User: An aspartate on a helix of the target, a CMP/dCMP-type deaminase domain-containing protein, forms salt bridges with both a lysine and an arginine of my starting nanobody. How do swaps around this site fare?

Target: MTAADITRRLLDVIEHDILPLTEKGVAAGNKVFGAAIIRKSDLSLVLAETNNELENPLWHGEVHTLKRFYELGERPATKDLIFLSTHEPCTMCMSAITWAGFDNFYYFFSHEDSRDAFAIPHDLKILKEVFGLEPGGYRKANAFWNCYAIADLVAVDDDAERLVAQSKRIRAVYDRLSQQYQSGKSDNDIPLN

Starting nanobody: QVQLVESGGGLVQAGGSLRLSCAASGFTPSPSIFYWYRQAPGKEREWVAAILWGLGLTRYADSVKGRFTISRDNAKNTVYLQMNSLKPEDTAVYYCNVKRRNYGGRAEHYWGQGTQVTVSA

Co-folded model of the target and the binder:
Amino acid sequence: MTAADITRRLLDVIEHDILPLTEKGVAAGNKVFGAAIIRKSDLSLVLAETNNELENPLWHGEVHTLKRFYELGERPATKDLIFLSTHEPCTMCMSAITWAGFDNFYYFFSHEDSRDAFAIPHDLKILKEVFGLEPGGYRKANAFWNCYAIADLVAVDDDAERLVAQSKRIRAVYDRLSQQYQSGKSDNDIPLN
Amino acid sequence: QVQLVESGGGLVQAGGSLRLSCAASGFTPSPSIFYWYRQAPGKEREWVAAILWGLGLTRYADSVKGRFTISRDNAKNTVYLQMNSLKPEDTAVYYCNVKRRNYGGRAEHYWGQGTQVTVSA
């Protein structure tokens, strides 16, 4: 099992396991954020989920995924698992990943992408206003975990051209879903919509 | 303050070997991608090799595959470029570059001063 196998698997999980769930959630009026939990040993999927902020504003993609993970009857140890976020976690979700004992997470879209491409600026604003940190001021490697932008993994993969094409395909789907969410968001009661 | 200092350049005969070093300071290298670039006289700067420090993933330009190896030493905060089977067309100033994601997802590039490599026929 190589780090290159991880990169390729992460993109496949976003495209084939997370996005179908998010398409349904966005059709119901939810945001575009999702997450998945994958086994380190064989890269098998444990769980994929999308946010459900309409039901509970705390059910971000990451926290919703963790909620369902702990509802399973039997669970692998989190040190043996990979945490995948479609969008760089906010401070709440980052803390949840930490408390659950993951030693890693990977993300496809950055906080800046959430603000600039998805018109949802809250993660960076919370970092600055609540925690006094400039955008992305948290440590990406620390005593609890290392985190990685998937774009950086793609950039150093020998098959980068194919993975960039896959990434563009994924982004195009998210752009469409973002427009769908934004067109109806004034009708929802999500506090930080 | 981010600093990159290259060393190890010099004059070498074709077919020979040279090892370049890039000492990094002023930041935690683990999440960053390090690059070697080179620029021959009268030519544009070109990418040579990359390493994602934390995971050790590497990528090479086709012109150097099988001859050059990029690596890093965590204890010394140093990136290396081992250059074997050198050719006169490898003659260039070699630059170390780091792509850091500072705050947020934005990436910034920082450059070293360069080190001259000359490969004689």
């Amino acid at each position: 099992m190589t780090a290159a196998d991880i990169t390729r698997r992460l993109l496949d999980v976003i495209e084939h396991d997370i996005l179908p769930l998010t398409e349904k959630g966005v059709a119901a009026g939810n945001k575009v954020f999702g997450a998945a939990i994958i086994r380190k040993s064989d890269l098998s999927l444990v769980l994929a989920e999308t946010n459900n902020e309409l039901e509970n504003p705390l059910w971000h993609g990451e926290v919703h995924t963790l909620k369902r993970f702990y509802e399973l009857g039997e669970r692998p140890a989190t040190k043996d698992l990979i945490f995948l976020s479609t969008h760089e976690p906010c401070t709440m979700c980052m803390s949840a990943i930490t408390w659950a004992g993951f030693d890693n997470f990977y993300y496809f879209f950055s906080h800046e992408d959430s603000r600039d491409a998805f018109a949802i600026p809250h993660d960076l604003k919370i970092l600055k206003e609540v925690f006094g940190l400039e955008p992305g001021g948290y440590r990406k490697a620390n005593a609890f975990w290392n985190c990685y932008a998937i774009a950086d993994l793609v950039a150093v993969d020998d098959d980068a051209e194919r993975l960039v094409a896959q990434s563009k395909r994924i982004r195009a789907v998210y752009d469409r879903l973002s427009q769908q969410y934004q067109s109806g968001k004034s009708d929802n009661d999500i506090p930080l919509n | 303050q981010v600093q990159l200092v290259e060393s190890g350049g010099g004059l070498v005969q074709a077919g020979g070997s040279l090892r370049l070093s890039c000492a990094a300071s002023g930041f935690t290298p683990s999440p960053s991608i390090f690059y070697w670039y080179r620029q021959a006289p009268g030519k544009e700067r070109e990418w040579v090799a990359a390493i994602l420090w934390g995971l050790g993933l590497t990528r090479y330009a086709d012109s150097v595959k099988g001859r050059f190896t990029i690596s890093r030493d965590n204890a010394k905060n140093t990136v290396y470029l081992q250059m074997n089977s050198l050719k006169p067309e490898d003659t260039a100033v070699y630059y170390c570059n780091v792509k850091r994601r500072n705050y947020g997802g934005r990436a910034e590039h920082y450059w070293g001063q360069g080190t001259q490599v000359t490969v004689s026929a």

Reply: That is the target's Asp152, paired with the nanobody's Lys99 and Arg101, numbering each chain sequentially rather than by an antibody scheme. All structures and binding outcomes here are computed, with nothing measured. Each step is compared with the reference, the best design so far.

User: The nanobody's Gly104, in CDR3, grazes the target's Glu112, Pro135, Gly136 and Lys140. Should I prioritize Gly104→Gln?

Reply: No, predicted binding falls sharply, and the complex cannot be modelled reliably. The loop may need glycine's small size or flexibility here.

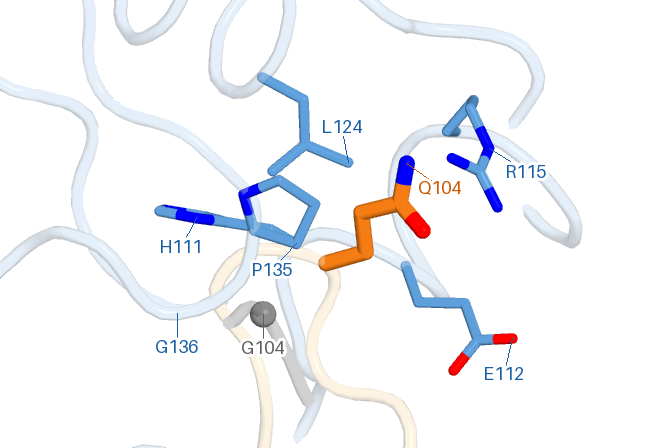
Gly104→Gln near the target's Glu112, Pro135 and Gly136, with the old side chain gray, the new one orange and target residues blue. In every panel, a dashed line is a polar contact in that particular model; the text counts only contacts that most of the models share.

User: Thr58 in CDR2 brushes the target's Val156 and Asp158. True or false: Thr58→Phe would favor binding.

Reply: False; predicted binding is about the same. Phenylalanine makes the same faint contacts, suggesting a peripheral position, although the nanobody's Tyr103 loses contact with the target's Glu134. Thr58 stays.

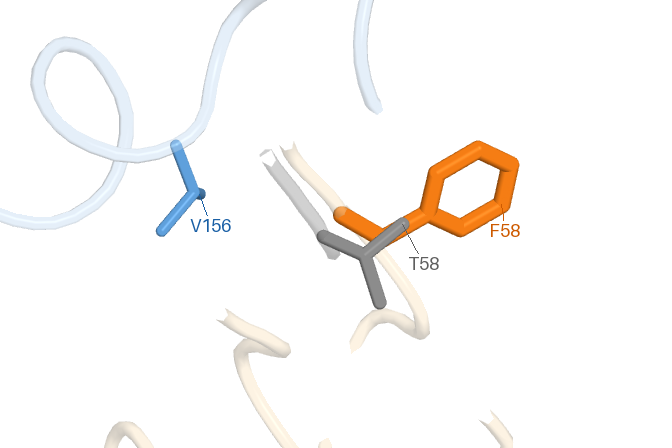
Thr58→Phe beside the target's Val156.

User: Arg106 in CDR3 rests against the target's Glu112 and lies near its Arg115. Identify the impact of Arg106→Met.

Reply: Predicted binding strength increases, making this the reference. Methionine has no lasting target contact, and the nanobody's Tyr103 eases off the target's Gly137. The gain probably comes from removing repulsion between the two arginines.

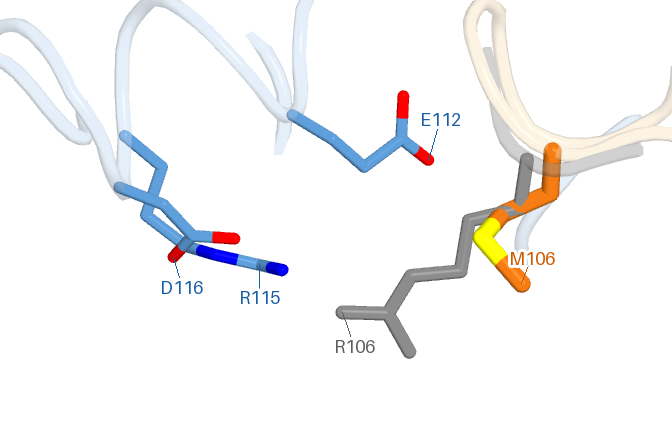
Arg106→Met near the target's Glu112, Arg115 and Asp116.

User: Pro31 in CDR1 leans on the target's Lys140. Is Pro31→Thr likely to make the binder stickier?

Reply: Yes, it is predicted to be stickier, and the swap is carried forward. Threonine keeps Lys140 and also reaches the target's Asn146 and Tyr148. Its branched side chain seems to fit this surface more fully.

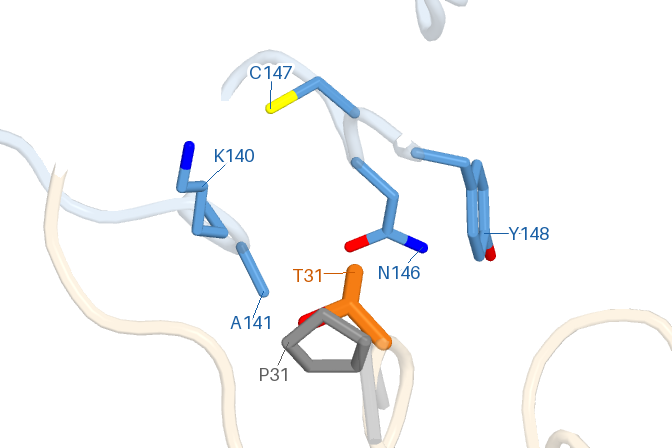
Pro31→Thr with the target's Lys140, Asn146 and Tyr148.

User: Tyr103 in CDR3 now skims the target's Glu112, Gly136 and Gly137. Is my colleague right that Tyr103→Lys binds more poorly than the reference?

Reply: Yes, according to the prediction, so tyrosine stays. Lysine lightly touches the target from Glu134 to Gly137, and the nanobody's Gly104 gains a backbone hydrogen bond to Pro135. These contacts don't explain the decline.

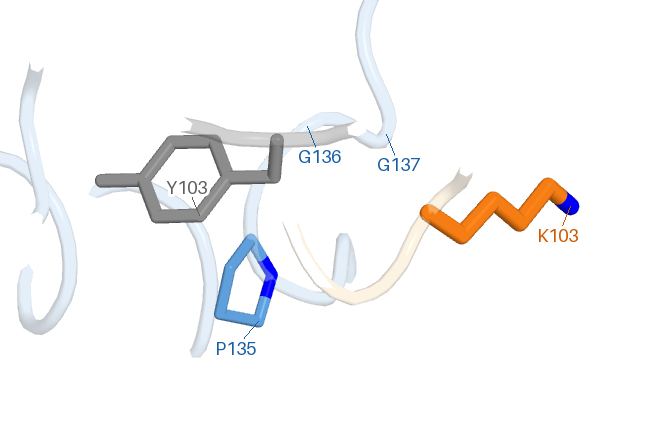
Tyr103→Lys near the target's Pro135, Gly136 and Gly137, with the old binder laid onto the new pose.

User: Gly54 in CDR2 just reaches the target's Tyr148. Is Gly54→Thr worse at binding than the reference?

Reply: Yes, far worse in the prediction. Threonine hydrogen-bonds to Tyr148, but the target's Asn146 loses both its hydrogen bond with the nanobody's Ser30 and its contact with Thr31. A side chain here may push the neighboring CDR1 out of place.

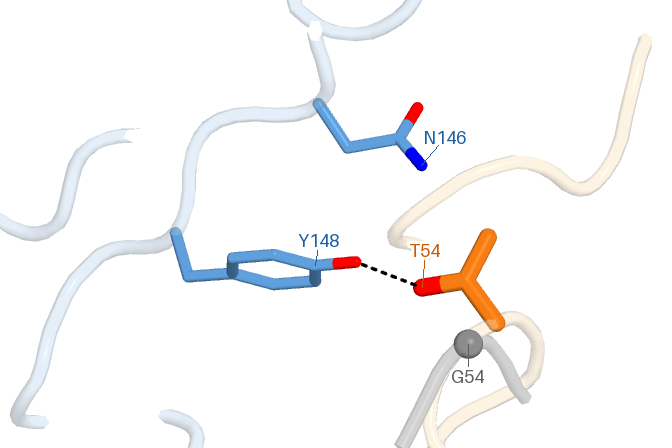
Gly54→Thr beside the target's Asn146 and Tyr148.

User: The nanobody's Thr31 sits against the target's Lys140, Asn146 and Tyr148. Should I prioritize Thr31→Ser?

Reply: No, predicted binding falls. Serine trades that packing for a hydrogen bond to the backbone of the target's Cys147, while the nanobody's Met106 settles against Glu112. Threonine's extra methyl group probably helps fill this spot.

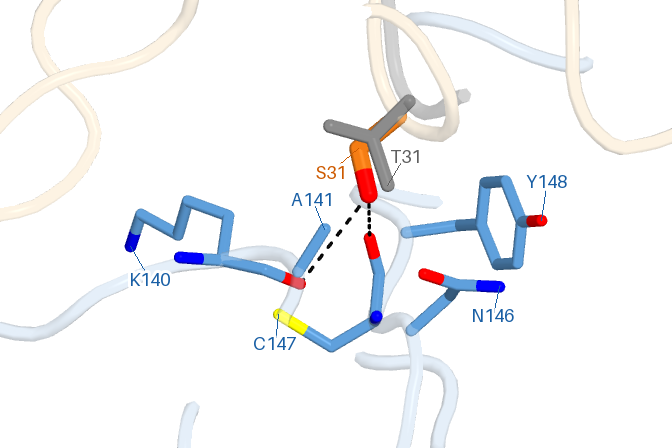
Thr31→Ser with the target's Lys140, Asn146, Cys147 and Tyr148.

User: Ala50 in CDR2 has only slight contact with the target's Val156. True or false: Ala50→Met would favor binding.

Reply: False; it is predicted to disfavor binding strongly, and no dependable pose emerges. Methionine may be too bulky, crowding the nanobody residues that surround Val156.

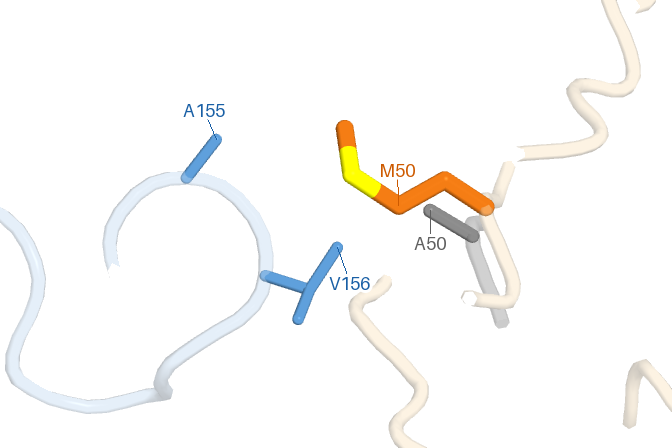
Ala50→Met near the target's Ala155 and Val156.

User: Leu55 in CDR2 nestles against the target's Tyr148 and Leu153. Identify the impact of Leu55→Gly.

Reply: Computed binding strength decreases greatly, and the binder's placement becomes uncertain. Removing the side chain presumably leaves this hydrophobic patch uncovered.

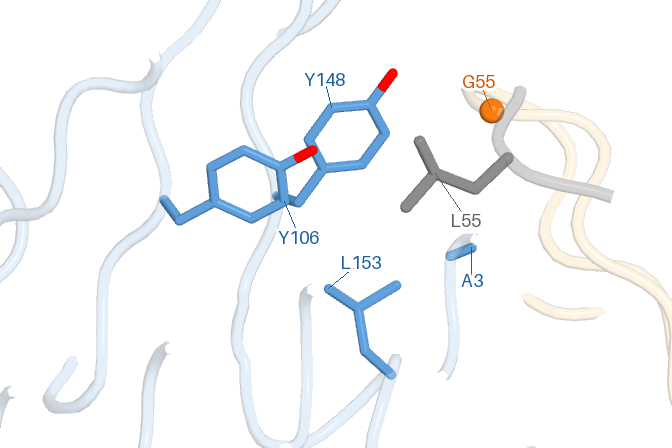
Leu55→Gly beside the target's Tyr148 and Leu153.

User: The nanobody's Tyr103 still skims the target's Glu112, Gly136 and Gly137. Is Tyr103→Pro likely to make it stickier?

Reply: No, it is expected to be less sticky. Proline presses against the target's Gly136 and Tyr138, but closer contact brings no benefit. Its rigid backbone may suit the loop poorly.

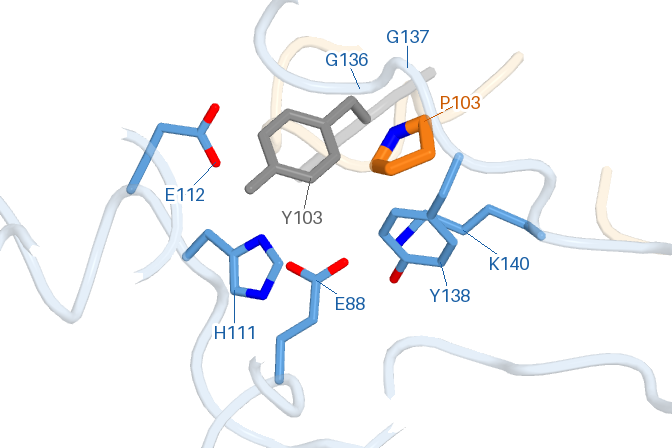
Tyr103→Pro near the target's Gly136, Gly137 and Tyr138.

User: Starting from that same lightly touching tyrosine, my colleague thinks Tyr103→Glu binds more poorly. Is that true?

Reply: Yes, the prediction agrees. Glutamate only brushes the target's Pro135, Gly136 and Gly137. Since lysine also loses ground, the sign of the charge is unlikely to be the whole explanation.

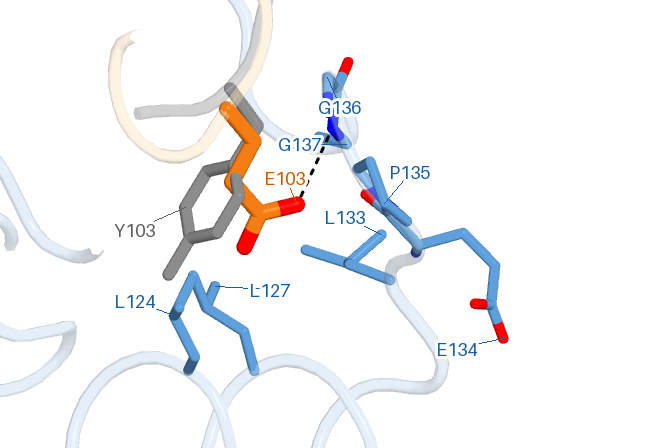
Tyr103→Glu near the target's Pro135, Gly136 and Gly137.

User: The nanobody's Leu55 covers the target's Tyr148 and Leu153. Is Leu55→Lys worse than the reference?

Reply: Yes, predicted binding is much worse, with no trustworthy pose. Lysine restores the bulk that glycine lacks but brings a charge, so this patch appears to need a side chain that is both sizeable and nonpolar.

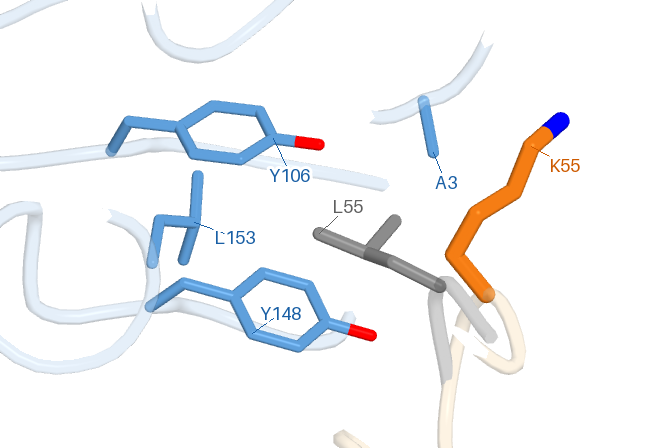
Leu55→Lys by the target's Tyr148 and Leu153, with the variant laid onto the earlier design's pose.

User: The nanobody's Gly54 remains in glancing contact with the target's Tyr148. Should I prioritize Gly54→Ala?

Reply: No, predicted binding drops steeply, and the model finds no convincing arrangement. Together with threonine, this suggests that even a methyl group is too much, or that the loop needs a backbone shape that favors glycine.

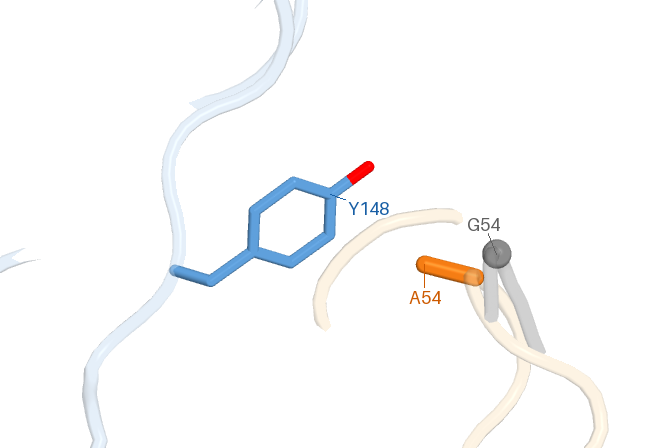
Gly54→Ala beside the target's Tyr148.

User: Gly105 in CDR3 makes a backbone hydrogen bond to the target's Glu112. True or false: Gly105→Asn would favor binding.

Reply: True in the prediction, and it becomes the reference. Asparagine keeps that bond, adds hydrogen bonds to the target's Glu88, Tyr107 and Glu112, and lies against Tyr107, Ser110 and Glu112. The target's Lys140 now meets the nanobody's Arg101 instead of Thr31. An amide can both donate and accept hydrogen bonds, which probably suits this polar cluster.

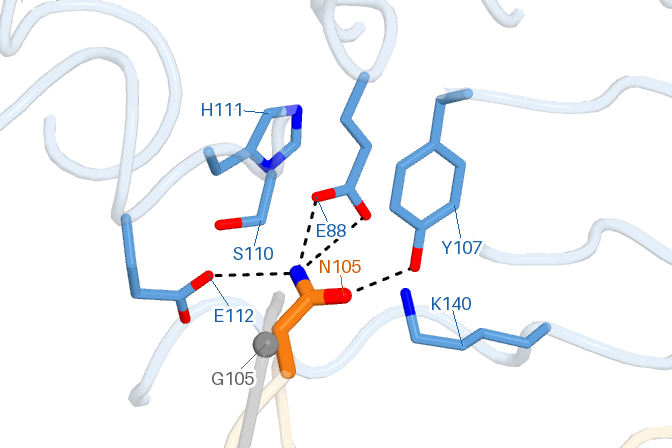
Gly105→Asn among the target's Glu88, Tyr107, Ser110 and Glu112.

User: In this reference, the nanobody's Tyr103 only grazes the target's Pro135. Identify the impact of Tyr103→Arg.

Reply: Predicted binding strength is essentially unaffected, so the reference stands. Arginine grazes Pro135 too. The position may matter less with Asn105 anchoring the loop, but arginine is untested without that anchor.

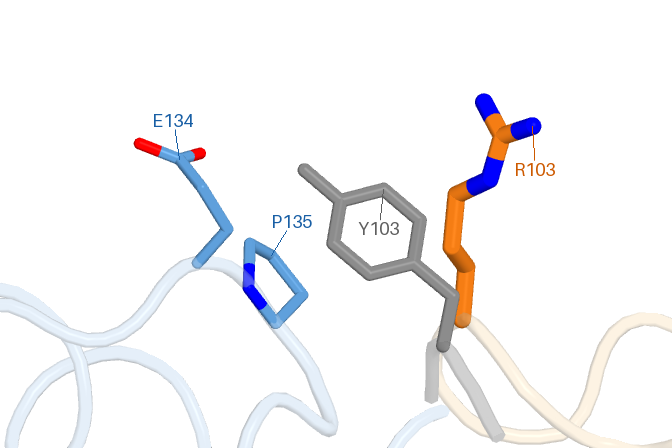
Tyr103→Arg near the target's Glu134 and Pro135.

User: Which design is best overall, and what does this target want?

Reply: The best carries Arg106→Met, Pro31→Thr and Gly105→Asn. It is predicted to bind far better than the start, through a confidently modelled interface.

Best design: QVQLVESGGGLVQAGGSLRLSCAASGFTPSTSIFYWYRQAPGKEREWVAAILWGLGLTRYADSVKGRFTISRDNAKNTVYLQMNSLKPEDTAVYYCNVKRRNYGNMAEHYWGQGTQVTVSA

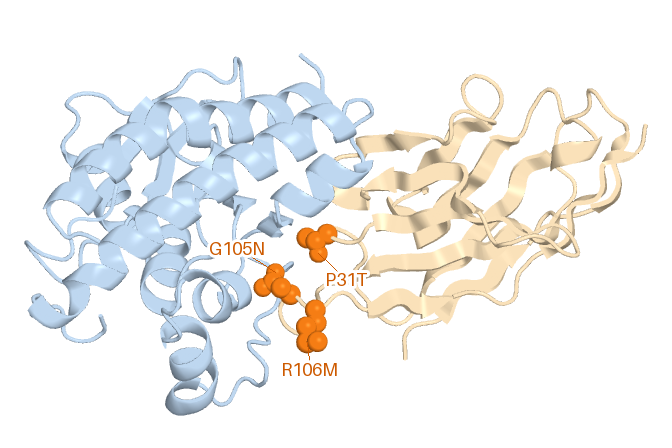
The whole final complex, with the target pale blue, the binder pale orange and side chains that differ from the start as orange spheres.

The predictions favor nonpolar cover over the target's Tyr148, Leu153 and Val156, supplied by the nanobody's Ile33, Leu52, Leu55 and Leu57. Positively charged Lys99 and Arg101 pair with the target's Asp152, and Arg59 hydrogen-bonds to the backbone of its Ala155. Of these nanobody residues, only Leu55 is tested by swaps.

They also favor threonine at nanobody position 31, with Ser30 bonding to the target's Asn146, asparagine at 105 for the cluster of Glu88, Tyr107 and Glu112, and an uncharged residue at 106, near the target's Arg115. No tested replacement beats Tyr103, and position 58 tolerates phenylalanine without gain.

The predictions argue against enlarging the nanobody's Ala50, Gly54 or Gly104, against stripping or charging Leu55, and against adding a hydrogen bond at the expense of existing packing.